# Design review: a nanobody against the WSC domain of ARB_07870

The target was the WSC domain of the WSC domain-containing protein ARB_07870 from Arthroderma benhamiae, and the binder was a 115-residue nanobody (VHH).

Target sequence: DYTFDGCYTDTPESRALTSAAFVKENMTIAACSSLCKGYQFFGLEYGTECYCGDTRSNSSMQAPKSECNQPCGGDSSETCGAGYRIAIYKDD

Starting design: QLQLVESGGGLVQAGGSMRLSCAASRNVFFYWVGWHRQAPGKQRELVAKIFAQTTEYADSVKGRFTISRDNTKNTVYLQMNSLKVEDTAVYYCAARLLRSPEVYWGQGTQVTVSS

Here is the predicted structure of the unmutated complex.
Amino acid sequence: DYTFDGCYTDTPESRALTSAAFVKENMTIAACSSLCKGYQFFGLEYGTECYCGDTRSNSSMQAPKSECNQPCGGDSSETCGAGYRIAIYKDD
Amino acid sequence: QLQLVESGGGLVQAGGSMRLSCAASRNVFFYWVGWHRQAPGKQRELVAKIFAQTTEYADSVKGRFTISRDNTKNTVYLQMNSLKVEDTAVYYCAARLLRSPEVYWGQGTQVTVSS
């Protein structure tokens, strides 16, 4: 099971999670979780971007949760990070 | 900065196959890398693009063309099967960082499909 780890800064030049990535217009938290099955972390950014990794980069700094409030492309009742903000979930 | 070099174009009979390569001067895993083509007298059109594990294709090439990459060689490929005369065009490799307005283009490679 994955639990919310936090909202973090993120940039295309220096990603928090670097093992895999997916972009879907209809992205959801559940979809990203499924795509990243087996990784320690998954993260959502900009409503449509999904990133996977086994470590979180030290270059990404924790940000207020309210900055990860962009609606998911596939379910506007959920949030999927924001521009330059990745909402990271950690596997228990 | 980012340089892209296409190769693999040439002359091929209809129904045949051809693979194009786009060698990048640096890692492009987190770029949208795409193949575009331009036939004489037509607008340049996207054929296929790849970002990490995500691929997209124009309807006209689905099932016939496959985009892939080898990150160890910083190279993106376009495998073209079941080629048609309508696929004749100059094929260009392009790359863009996610959500950036800046697009890097290669010089293009000619693909000619004869009947």

Residues are numbered sequentially along each chain, without an antibody numbering scheme. All structures and effects described here were predicted by computation, and none was confirmed by experiment.

The starting design used all three of its binding loops. CDR2 lay along the target strand running from S19 to V23: binder F51 rested against target A21 and V23, binder A52 sat on target A21, and binder Q53 and T54 hydrogen-bonded to the strand's backbone. In CDR1, F30 covered target R15, T18 and Y51. In CDR3, L97 met target P12, L98 met target E49, and R99 formed salt bridges with target E45 and E49.

## CDR2 and its neighbours along the target strand

The first candidate, Q53->N in CDR2, was predicted to be advantageous. Like glutamine, asparagine lay against target A20 and F22 and hydrogen-bonded to the backbone of target A21, with the main-chain pairing intact. The unchanged contacts did not explain the gain, though an amide on a shorter side chain may be easier to hold in place. This design became the current lead.

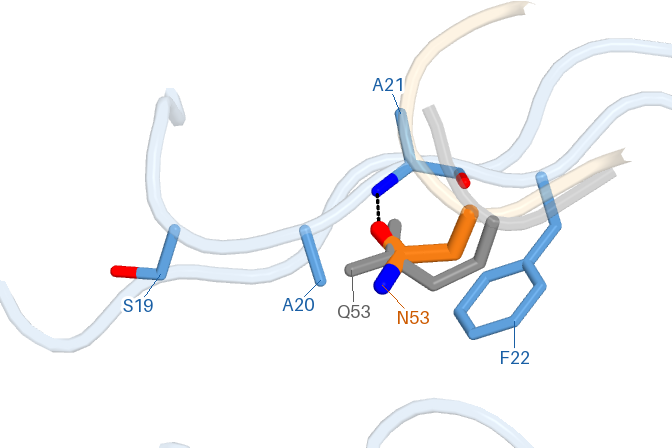
Binder Q53->N beside target S19, A20, A21 and F22, with the old side chain in gray, the new one in orange and target residues in blue. The close-ups each come from a single predicted structure, whose polar contacts are dashed; the text goes by what most predictions agree on, which may be fewer bonds.

With A52->T, one position earlier, computed binding went down sharply. Alanine had fitted against target A21, whereas the threonine design could not be placed reliably on the target. A branched side chain probably needed more room than this close approach allowed, and A52 stayed.

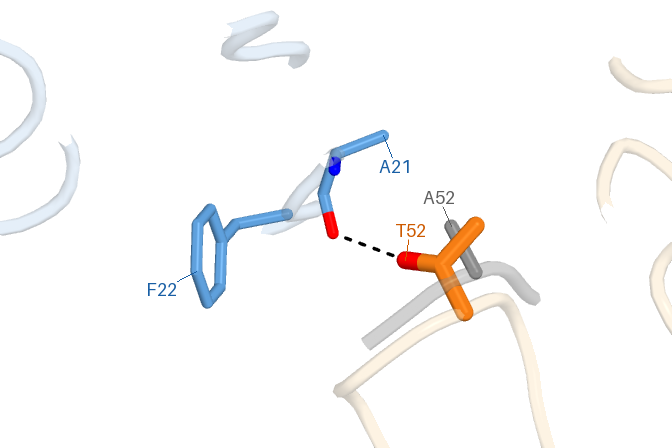
Binder A52->T, shown with target A21 and F22.

The change F51->I, also in CDR2, was predicted to be damaging. The phenyl ring had covered target A21 and V23, which isoleucine only grazed. Binder F30 also lost target T18 and Y51, and binder L97 lost target P12. New packing of binder L98 on target V23 and binder R99 on target E45 did not compensate, suggesting that the ring helped seat the other loops.

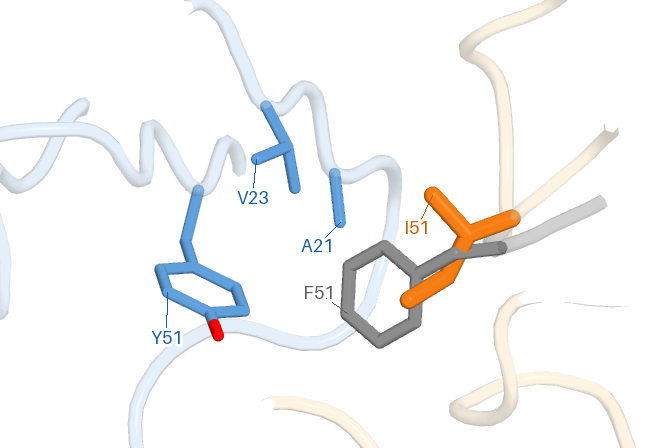
Binder F51->I near target A21, V23 and Y51.

Combining N53->R in CDR2 with R99->W in CDR3 sent computed binding far down. In the current lead, N53 bonded to the target strand and R99 paired with target E45 and E49; with both replaced, no dependable arrangement emerged. Either the longer side chain at the strand or the missing charge beside the glutamates could have been responsible.

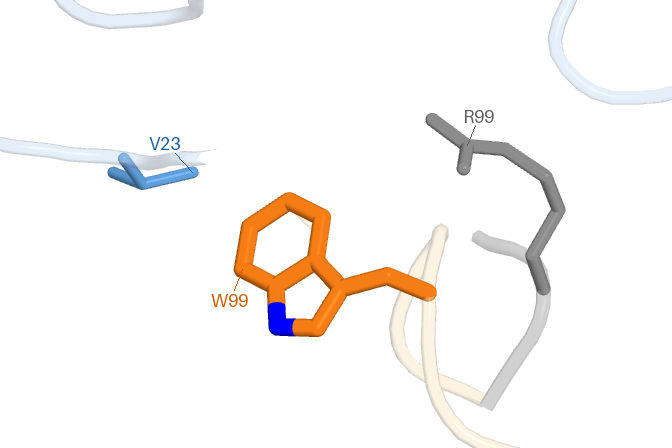
Binder R99->W with target V23, the old binder superimposed on the new pose.

In CDR1, F29->Q was predicted to be severely damaging. Phenylalanine had only brushed target T18, S19 and A20, and glutamine kept just a faint touch on T18. Elsewhere, binder W32 came away from target V23 and binder F51 from target A21. So large an effect from so light a contact suggested that F29 supported the shape of the binding loops.

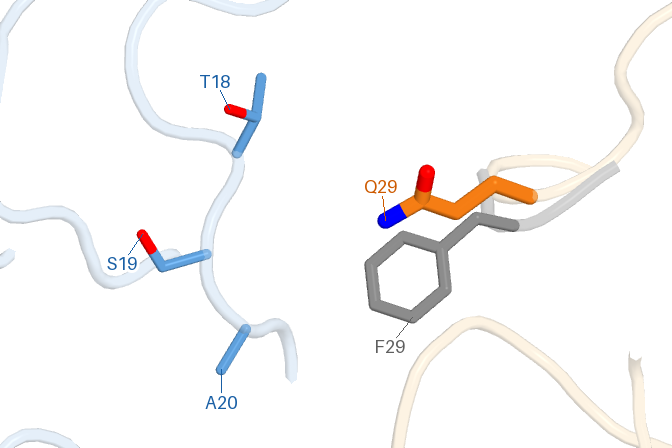
Binder F29->Q alongside target T18, S19 and A20.

Back in CDR2, A52->V lowered computed binding steeply. Alanine's contact with target A21 gave way to an uncertain placement of the whole binder. Valine has roughly threonine's shape without the hydroxyl, so their shared result pointed to bulk or branching as the likely cause.

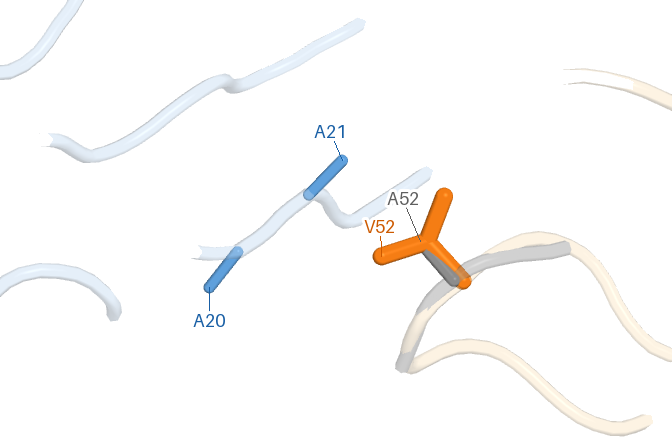
Binder A52->V next to target A20 and A21.

The next candidate paired A52->S with T54->I and was predicted to be highly damaging. Binder A52 had touched target A21, and binder T54 had hydrogen-bonded to the backbone of target V23, but the new complex was too uncertain to interpret. Serine added polarity at a close contact and isoleucine removed a hydroxyl; their effects could not be separated.

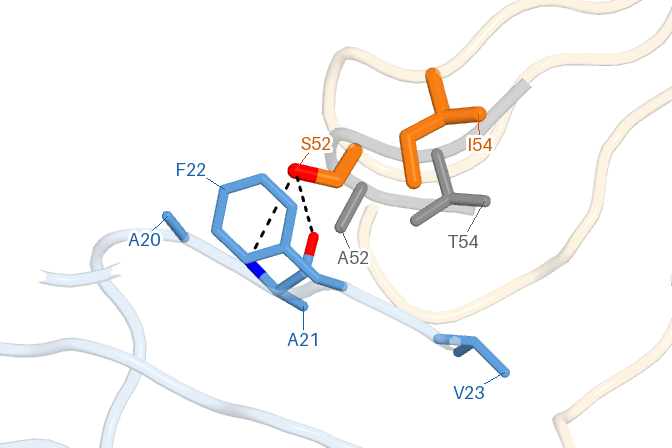
Binder A52->S and T54->I with target A20, A21, F22 and V23.

Computed binding also fell a long way with N53->L. Asparagine had combined packing against target A20 and F22 with hydrogen bonding to target A21, while the leucine design found no convincing position. Leucine is similar in size but has no amide, which suggested that the strand's backbone needed a polar partner here.

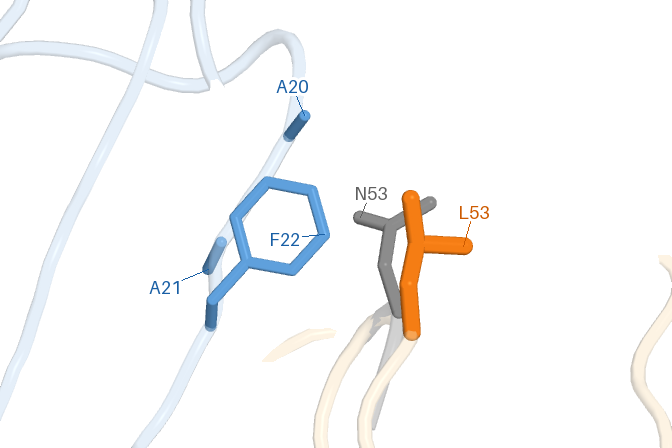
Binder N53->L beside target A20, A21 and F22.

Together, A52->W and N53->Y were predicted to be strongly damaging. The smaller residues had fitted along target A20, A21 and F22, and the aromatic pair left the binding geometry unresolved. Crowding was plausible, although neither change could be blamed individually. The current lead still carried only Q53->N.

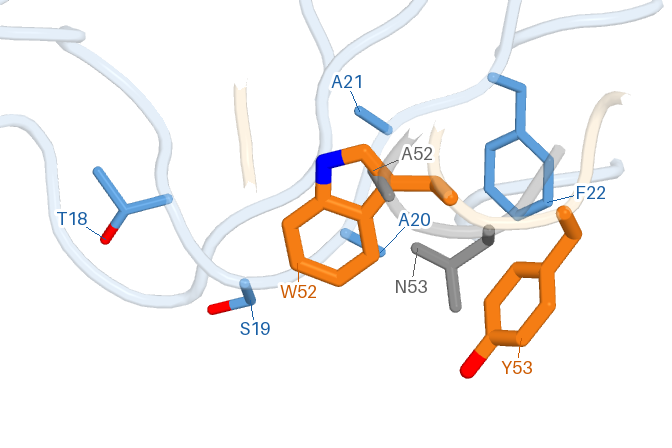
Binder A52->W and N53->Y with the target stretch from T18 to F22.

## CDR3 and the target loops

The CDR3 change R99->Y was predicted to be tolerated, with binding about level. Arginine had formed salt bridges with target E45 and E49 and leaned on target Y46, but it also sat near the positive charge of target R15. Tyrosine lay against target P12, Y46 and Y84 and hydrogen-bonded to E49. Meanwhile, binder W32, F51 and L97 lost their packing against target V23, A21 and P12, respectively. The gains and losses appeared to cancel, and R99 was retained.

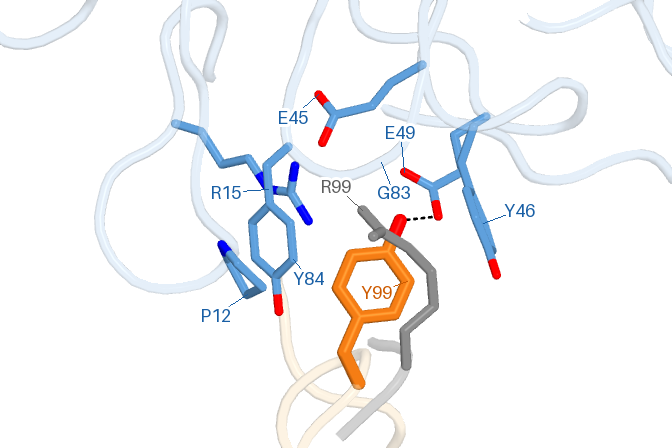
Binder R99->Y among target P12, R15, E45, Y46, E49 and Y84.

With L97->Q in the same loop, computed binding went up. Leucine had rested on target P12, whereas glutamine only skimmed target P12 and E13, and binder F51 lost its contact with target A21. These contacts did not account for the improvement, though a side chain with a polar group may have been better suited to the charged surroundings. The change joined N53 in the current lead.

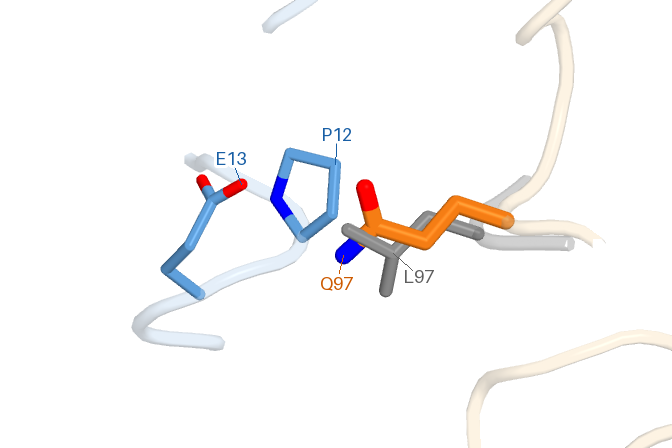
Binder L97->Q near target P12 and E13.

## The strand face and the loop around target E13

Tried again on this background, F51->I was predicted to be very damaging. Both side chains reached target V23, and binder L98 gained a contact there, but binder F30 came away from target R15 and T18. Isoleucine had now disturbed F30 on both backgrounds, supporting the idea that the ring at binder position 51 helped to position CDR1.

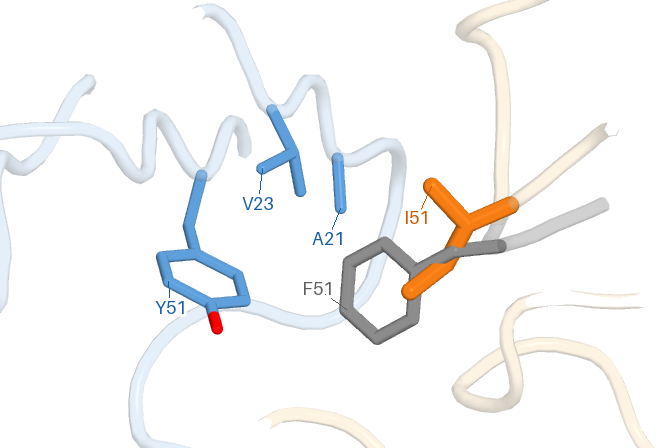
Binder F51->I with target A21, V23 and Y51.

In CDR3, Q97->R left computed binding essentially unchanged. Arginine turned glutamine's light touch on target P12 and E13 into a salt bridge with E13, and binder L98 picked up target V23. Surface charge pairs often repay little more than the cost of shedding water, which may have applied here. Q97 stayed.

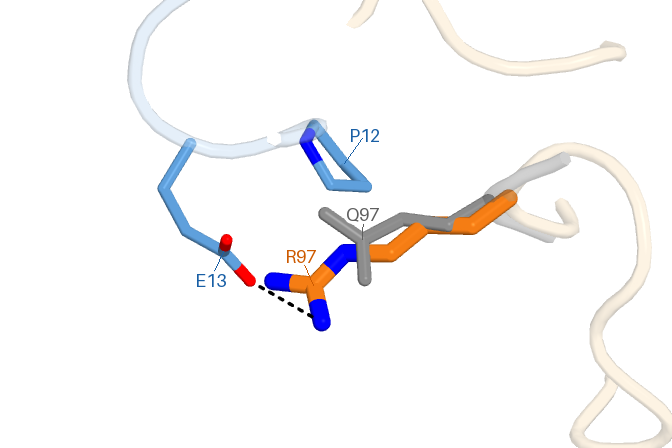
Binder Q97->R beside target P12 and E13.

A candidate carrying A52->G and T55->I in CDR2 was predicted to be advantageous. Glycine had less contact with target A21 than alanine had, while binder F51 regained its packing on that residue. Neither threonine nor isoleucine at binder position 55 touched the target consistently. Removing the methyl group may have let the loop settle, but an indirect effect of I55 was also possible. Both changes entered the current lead.

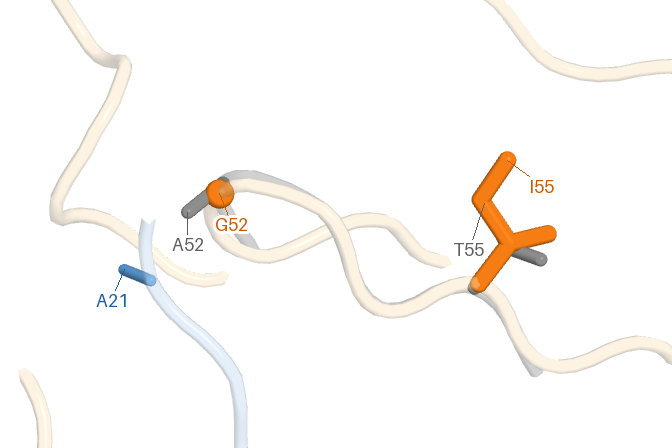
Binder A52->G and T55->I, shown with target A21.

Repeated on the updated lead, Q97->R was predicted to be tolerated, without a clear gain. Glutamine by now hydrogen-bonded to target E13, whereas arginine lay against target P12 and formed no salt bridge. The earlier charge pair therefore seemed an unreliable feature, and glutamine was kept.

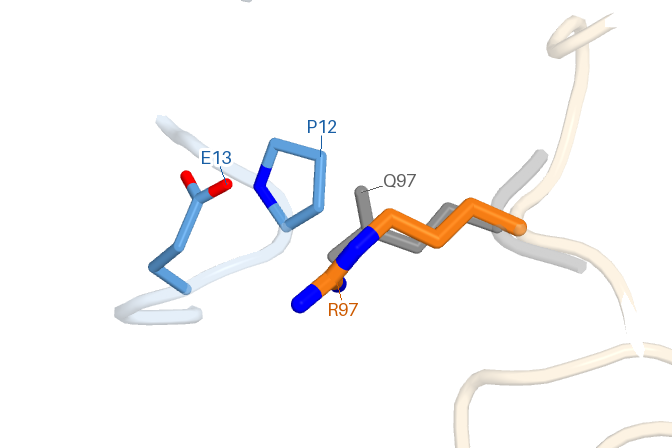
Binder Q97->R with target P12 and E13.

Computed binding went down with W32->Y in CDR1. Tryptophan had pressed against target V23, which the smaller tyrosine ring scarcely reached. A new contact between binder F29 and target A21 did not offset this. The broad indole probably covered the hydrophobic valine more effectively, and W32 remained.

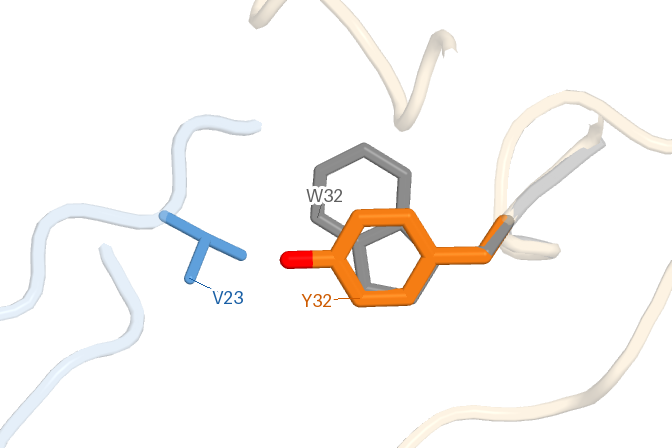
Binder W32->Y next to target V23.

Restoring the starting CDR2 residues through G52->A and N53->Q was predicted to be heavily damaging. Alanine regained fuller contact with target A21, and glutamine made the same contacts as asparagine. However, binder F29 lost target A20 and binder F51 lost target A21. The larger pair may have held these rings away from the strand, although each change's share was unclear.

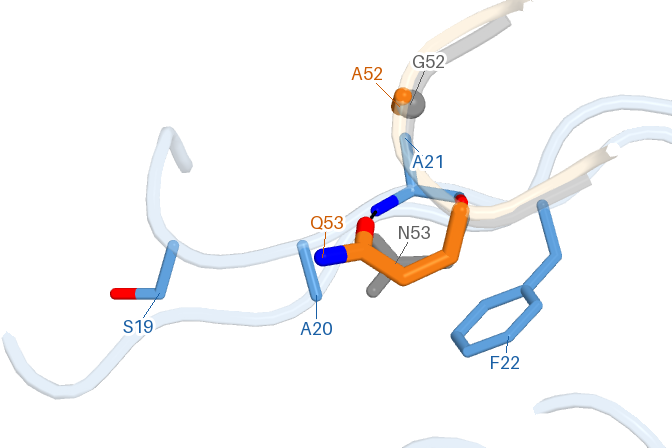
Binder G52->A and N53->Q alongside target S19, A20, A21 and F22.

With Q97->Y in CDR3, computed binding held about steady. Tyrosine exchanged the hydrogen bond to target E13 for bonds to target R15 and the backbone of target P12, and it packed against both residues. Binder F29 also gained target A21. The richer contacts brought no clear predicted benefit, so the current lead kept Q97.

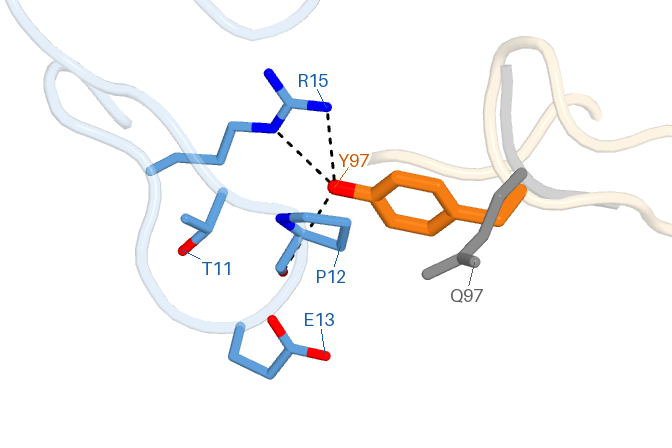
Binder Q97->Y among target T11, P12, E13 and R15.

## The whole interface

The best design overall carried A52->G, Q53->N, T55->I and L97->Q. Its computed binding was far above that of the starting design, and its interface was predicted with confidence.

Final design: QLQLVESGGGLVQAGGSMRLSCAASRNVFFYWVGWHRQAPGKQRELVAKIFGNTIEYADSVKGRFTISRDNTKNTVYLQMNSLKVEDTAVYYCAARQLRSPEVYWGQGTQVTVSS

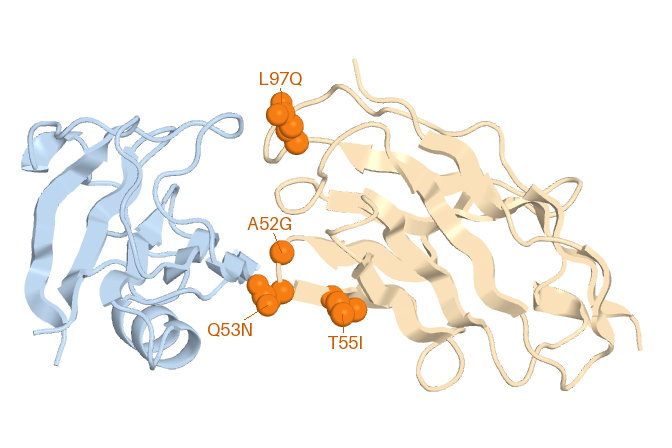
The whole final complex, with the target in pale blue, the binder in pale orange and side chains that differ from the start as orange spheres.

The predictions favored a compact CDR2 running along the target strand from A20 to V23. Binder position 53 did best with asparagine, a short amide that bonded to the backbone of target A21. Position 52 needed to stay very small, and the best design had glycine there, tested only together with I55. Binder T54 supplied a bond to the backbone of target V23, although it was never changed alone.

Around that pairing, the predictions favored aromatic side chains on the binder: F29 at target A20, W32 at target V23, and F51 across target A21 and V23. Binder F30, never varied, covered target R15, T18, A21 and Y51. CDR3 was more permissive. Glutamine outperformed leucine at position 97, where arginine and tyrosine roughly matched glutamine, and position 99 accepted either arginine against target E45 and E49 or tyrosine against target Y46 and Y84. On these predictions, the changes to avoid were branched or bulky residues at binder position 52, loss of the amide at 53, and smaller replacements for the rings at 29, 32 and 51.